Designing a minibinder against a Methanoregula methyltransferase

The site on this ubiquinone/menaquinone biosynthesis methyltransferase, from Methanoregula sp. PtaB.Bin085, posed a mixed chemical problem. Its strands offered backbone groups needing hydrogen-bond partners, while hydrophobic side chains lay among charged ones that are costly to bury. All structures and binding effects here came from computation, not experiment.

Target sequence: MLDAACGTGIVAVDLNEWMLRVGRHCTAREGTTTIEWYQSDITRMPVSDGEFDMVLCQQGLRFFPDKAAALQEMARVLAPGGRLALSVWGRAEKSPHVGIICDVFRDYFGEDSTTIFKVACSLSDPAVLRNLAGDAGFTGISIRSGVKIARHPSPAELLPAYFSAFPVAAQISALPEEERDGMFRCMMTQLVPSTENNGLAVPTENIPQTAEKE

Starting binder, 91 residues: RRMRLILILDIVDDGIGARQFPFPDGSPENRKIIIIRHASPDQIYEILQELEDFFDDKEDSDFAPHWKPGFRLFLFFFSNFFDDFDFDFDD

Predicted complex (target, then binder):
Amino acid sequence: MLDAACGTGIVAVDLNEWMLRVGRHCTAREGTTTIEWYQSDITRMPVSDGEFDMVLCQQGLRFFPDKAAALQEMARVLAPGGRLALSVWGRAEKSPHVGIICDVFRDYFGEDSTTIFKVACSLSDPAVLRNLAGDAGFTGISIRSGVKIARHPSPAELLPAYFSAFPVAAQISALPEEERDGMFRCMMTQLVPSTENNGLAVPTENIPQTAEKE
Amino acid sequence: RRMRLILILDIVDDGIGARQFPFPDGSPENRKIIIIRHASPDQIYEILQELEDFFDDKEDSDFAPHWKPGFRLFLFFFSNFFDDFDFDFDD
Repeated sequence: MLDAACGTGIVAVDLNEWMLRVGRHCTAREGTTTIEWYQSDITRMPVSDGEFDMVLCQQGLRFFPDKAAALQEMARVLAPGGRLALSVWGRAEKSPHVGIICDVFRDYFGEDSTTIFKVACSLSDPAVLRNLAGDAGFTGISIRSGVKIARHPSPAELLPAYFSAFPVAAQISALPEEERDGMFRCMMTQLVPSTENNGLAVPTENIPQTAEKE
Repeated sequence: RRMRLILILDIVDDGIGARQFPFPDGSPENRKIIIIRHASPDQIYEILQELEDFFDDKEDSDFAPHWKPGFRLFLFFFSNFFDDFDFDFDD
């Protein structure tokens, strides 16, 4: 039994609830359409070679330990002519809140602690993305950039949500409460210039990419 | 035309795999994957829109805020992606 208060900050998502809603609510329940979900190592998915027409990969490529193996697996499961769509975070310069968070984190934990934030934005170079997909055998590679304004009621809502996307909960929890509160206050103070009349607005660059298997 | 697709979600496993991201030599990371077979593009769109609605309904949970912004941004770019790239599955 895991104790969420002690470390992870990650809350279970029960996709079975979603599947029941899809069955009741969507036209997809007609005919032979099937929907399944699994927890899977994305370098070894439980499906056959060439079985699929499309692979969609939400935001995860930046954190996969073996990006080449992950892309090779996506290529394996695609039929000839099948398509890949994925996106990654763009340049940190386009997201000022990342710089603020990184600077404050460095002050509390040192320079080495900021590596994870750099890794999150490390796939923003189109040449790197193109080479990774090409080395996995993809062609027709198209890469775009888009900026979306993410809105939060306040920095106080942003920061817990932001940090829950990174494996830093243990570091943050290890600080004495007074220091942890001070760190968050410092971040919130520096985010004030990004606050509009209706809350915090943070620009977030994303790099959507498509490719085809020959 | 009927399609077969896999959606790989950037949802970290419940409290066991959460610590995998910063370690280049770390363990493979489990993700939740959704497999849809024998669906038209319109059906796929509806299924994915229901997934967005499902995550939005969890917004009031004290323990669910960390995955919503990431998935909402993905669906934003996924929707624009189809519009921008004109996937044509009917020949």

The starting binder paired two strands with the target's strands and laid two helices against its surface. Each trial made substitutions in the template, the best binder so far, and was compared with it.

Trial 1. V12N and P69E made predicted binding stronger, and both entered the template. Loop residue N12 gained only a glancing contact with target Q39, while E69, in the second helix, lost proline's faint contacts with target H152 and A161. Binder D13, R19 and E29 formed new hydrogen bonds to target Q39, A165 and I42, respectively, so the benefit may have been indirect.

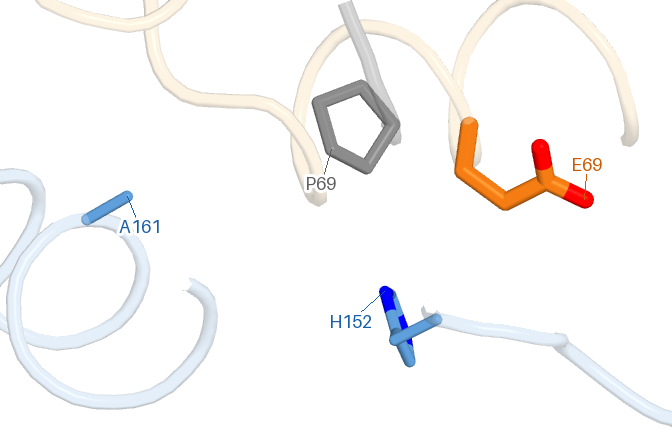
P69E near target H152 and A161, with the old side chain gray, the new one orange and target residues blue. Throughout, dashed lines are the polar contacts of just the one model drawn; the text counts only contacts that most of the models share.

Trial 2. With R19G, H66L and D84E, predicted binding was essentially unchanged, and the template stayed. Loop residue 19 lost its backbone bond to target A165 and its packing on F166. L66, in the second helix, still touched target Y162, and loop residue E84 had no steady partner. New contacts, including binder F23 against target P65, may have offset the losses.

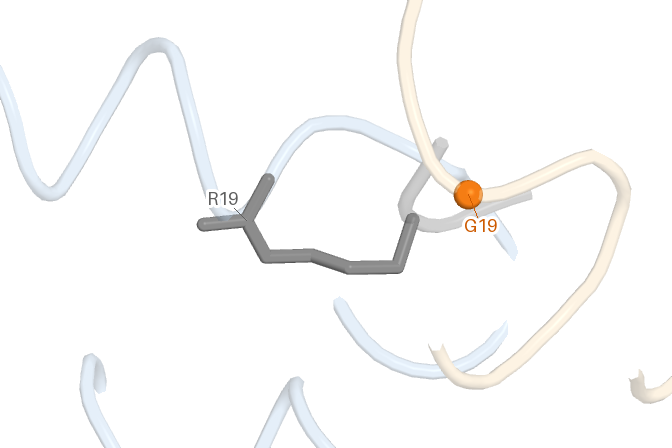
R19G, with the old binder laid onto the new pose and no target residue close enough to draw.

Trial 3. R4Q and R37L weakened predicted binding. Q4 preserved the first strand's backbone pairing with target D53 and M54. On the second strand, L37 touched target I35 but lost arginine's salt bridges to E36 and E51 and its backbone bond to T34, and the pose shifted. Removing a positive charge beside two carboxylates was the likelier cause.

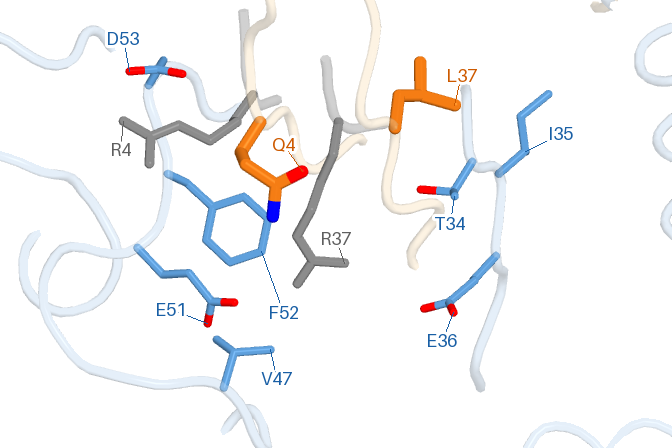
R4Q and R37L with target T34, E36, E51, F52 and D53.

Trial 4. R4S, E29N and S61D gave stronger predicted binding and were all carried forward. S4 made the same contacts as arginine. Loop residue N29 kept the backbone bond to target I42 but released T43, P65 and D66, while loop residue D61 only grazed target I10. Elsewhere, binder D84 gained a salt bridge to target R83, and binder R37 settled against target F52. No single substitution could be credited.

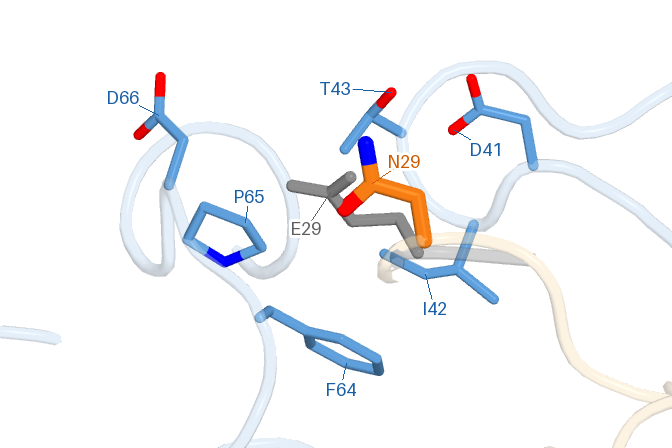
E29N beside target I42, T43, P65 and D66.

Trial 5. Predicted binding was weaker with R31V and E50G. V31 retained the second strand's backbone bond to target S40 and its packing on I42 and F64. G50 gave up the first helix's contact with target V22 and a salt bridge to R21, and glycine also tends to destabilize helices. Binder D10 lost its backbone hydrogen bond to target Q58 as well.

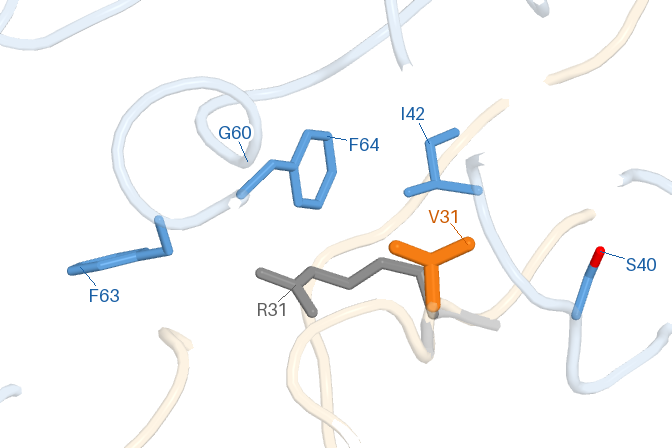
R31V near target S40, I42 and F64.

Trial 6. R37K and H38N, both on the second strand, left predicted binding about level and were not kept. Lysine preserved the salt bridge to target E51, though not to E36, and N38 retained the backbone hydrogen bond to target T33. One salt bridge from position 37 apparently sufficed.

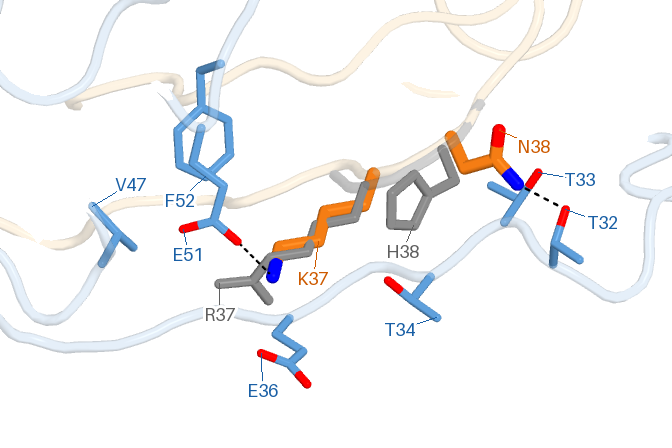
R37K and H38N with target T33, T34, E36 and E51.

Trial 7. I8M and F71N produced far weaker predicted binding. Methionine still reached the hydrophobic pocket of target I42, M45, C57 and M74, but the first strand lost its backbone bond to target Q58. In the second helix, N71 lost phenylalanine's packing on that same residue, and the pose shifted. Isoleucine's branched side chain favors strands, so either the flexible methionine or the missing ring could have loosened this region.

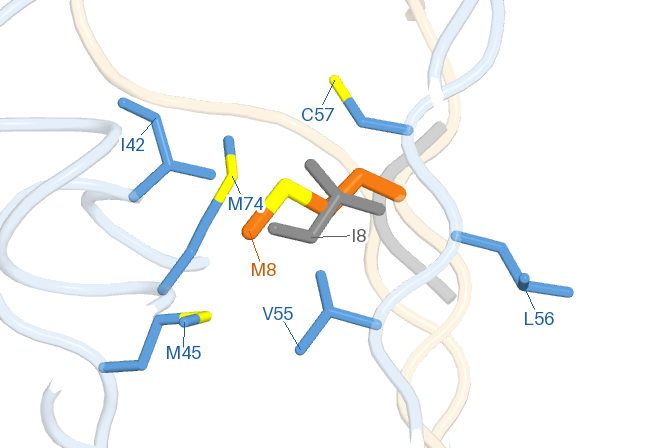
I8M among target I42, M45, C57 and M74.

Trial 8. Combining S4R, R31V and D53R weakened predicted binding. Both strand positions kept their backbone bonds, and R4 added contact with target E51. In the first helix, binder D53 had brushed target R21, whereas R53 found no partner, possibly because like charges repel. As in the earlier R31V trial, binder D10 lost its hydrogen bond to target Q58.

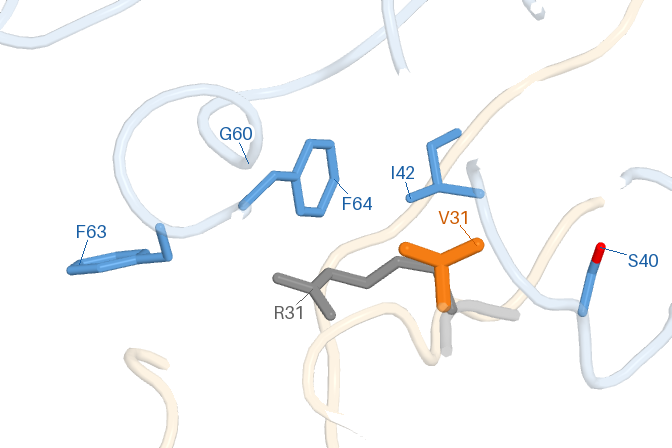
R31V with target S40, I42, G60 and F64.

Trial 9. After R37S, F54Q and F85L, predicted binding was much weaker. Serine kept the strand pairing but lost both salt bridges. In the first helix, F54 had covered target V13, E17, W18 and R21, whereas glutamine only touched W18 and hydrogen-bonded to R21. Loop residue L85 let go of target M54. Any of these losses could have contributed.

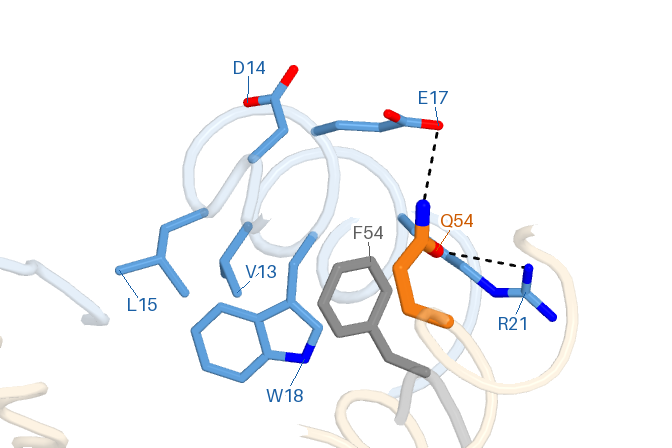
F54Q against target V13, E17, W18 and R21.

Trial 10. E50W and F81L led to weaker predicted binding. Tryptophan lay against target W18, V22 and H25 but could not replace the salt bridge to R21. L81, in the second helix, kept contact with target T210 and added A85. The new packing seemingly did not repay the lost charge pair.

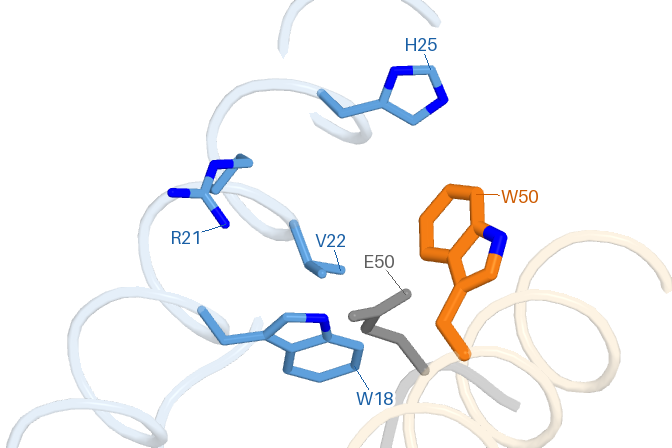
W50 from E50W beside target W18, R21, V22 and H25.

Trial 11. L5F, R31T and F85V weakened predicted binding sharply. F5 extended the first strand's packing from target M54 to L56. T31, however, kept only its backbone bond, losing target I42 and F64, and V85 no longer reached target M54. Both shorter side chains probably left hydrophobic surface uncovered.

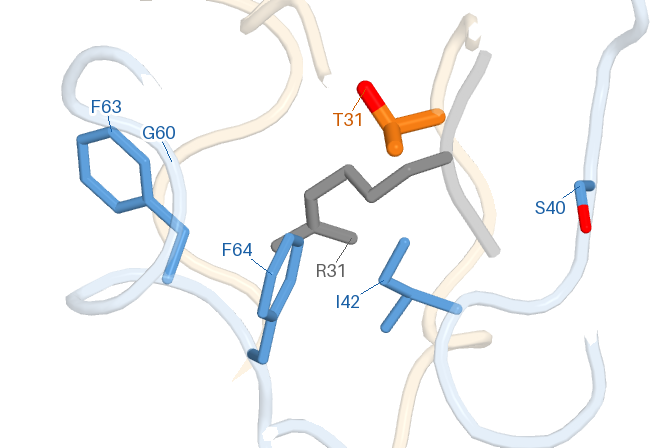
R31T near target S40, I42 and F64.

Trial 12. Predicted binding hardly changed with A39V and D57S, so the template stood. Position 39, on the second strand, only skimmed target T33 in either form. S57 dropped a first-helix salt bridge to target R21, which appeared dispensable, perhaps because binder E50 was still available to pair with that arginine.

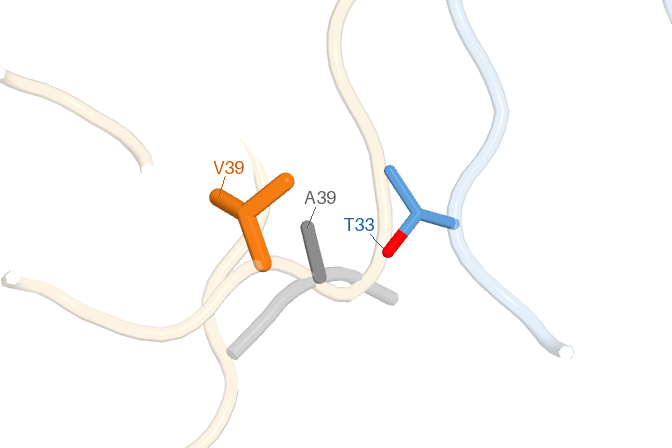
A39V beside target T33.

Trial 13. R31Q, H66A and F82E gave weaker predicted binding. Q31 kept arginine's contacts, and A66 still touched target Y162. Loop residue E82 gained a salt bridge to target R83 but put a carboxylate against M54, where a ring had been. That mismatch may have mattered, though the contacts did not clearly explain the result.

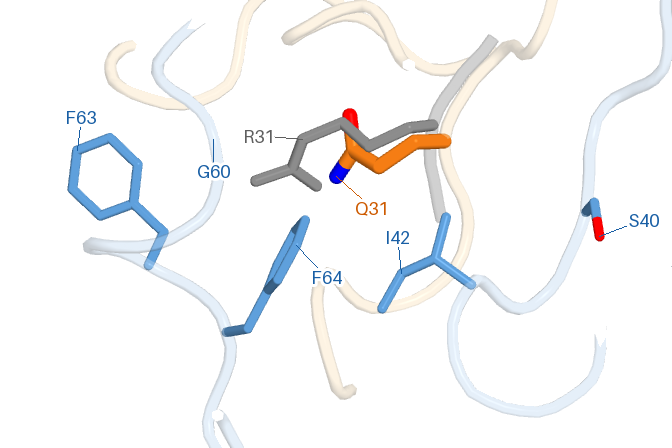
R31Q with target S40, I42 and F64.

Trial 14. Predicted binding weakened with A18W and F54L. The loop tryptophan stayed on target F63 and added packing and a hydrogen bond at A165, while neighboring binder R19 lost its hold there. L54 kept target E17 and W18 but missed V13 and R21, suggesting that leucine was too small for this patch.

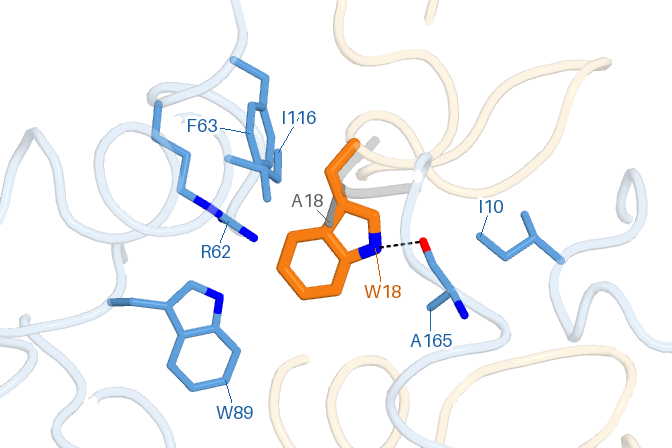
A18W near target R62, F63, I116 and A165.

Trial 15. The loop substitutions I11V, D14Y and F63A resulted in weaker predicted binding. V11 still met target V13, and Y14 barely reached target I10. A63 exchanged the ring's packing on target V13 for a backbone hydrogen bond to S164, plausibly a poor trade. Binder D13 and R19 also lost hydrogen bonds.

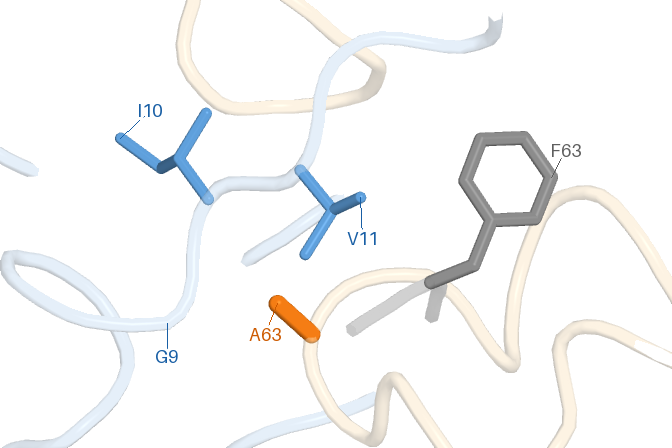
F63A near target G9, I10 and V11, with the old binder laid onto the new pose.

Trial 16. With D10Q, E50K and W67T, predicted binding was far weaker. Loop residue Q10 kept its backbone bond to target Q58 but lost the salt bridge to R62. K50 replaced the partner of target R21 with a like charge. In the second helix, T67 traded tryptophan's packing on target Q58 for a backbone hydrogen bond. Leaving both arginines without these acidic partners probably contributed.

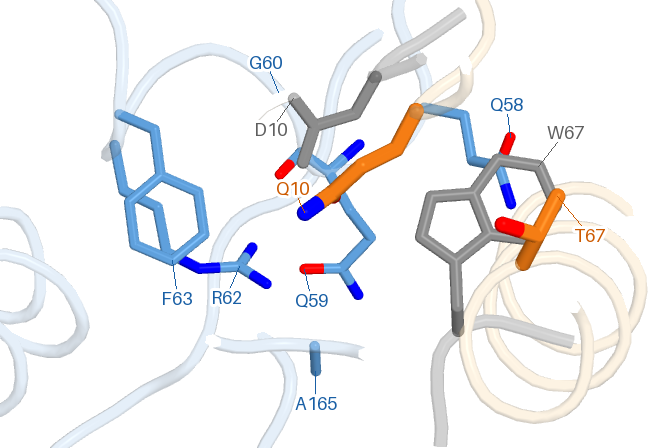
D10Q and W67T with target Q58, Q59, R62 and F63.

The best design was the template from trial 4, carrying R4S, V12N, E29N, S61D and P69E. Its predicted binding was far stronger than the start's, and its interface was modelled with confidence.

Final binder: RRMSLILILDINDDGIGARQFPFPDGSPNNRKIIIIRHASPDQIYEILQELEDFFDDKEDDDFAPHWKEGFRLFLFFFSNFFDDFDFDFDD

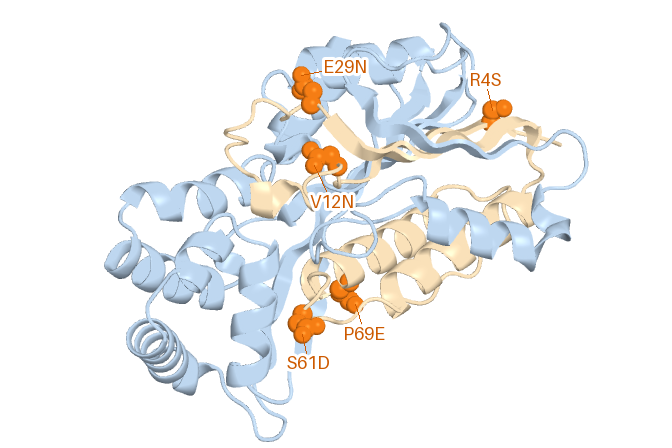
The final complex, with the target pale blue, the binder pale orange and side chains that differ from the start shown as orange spheres.

The predictions favored a binder whose strands paired with target D53 to Q58 and T34 to S40, with hydrophobic binder I6 and I8 covering target M45 and its neighbors. Because substitutions came in groups, side-chain preferences remained inferences. They pointed to acids at binder positions 10 and 50, facing target R62 and R21, and arginine or lysine at 37, facing target E51. They also favored keeping binder R31 over target I42 and F64, binder F54 against target W18, and the rings at binder 63, 67, 71, 82 and 85. Binder positions 38, 39 and 57 appeared tolerant. The changes to avoid were shrinking those rings, removing the charge pairs at 10, 37 or 50, and loosening the backbone bonds to target Q58.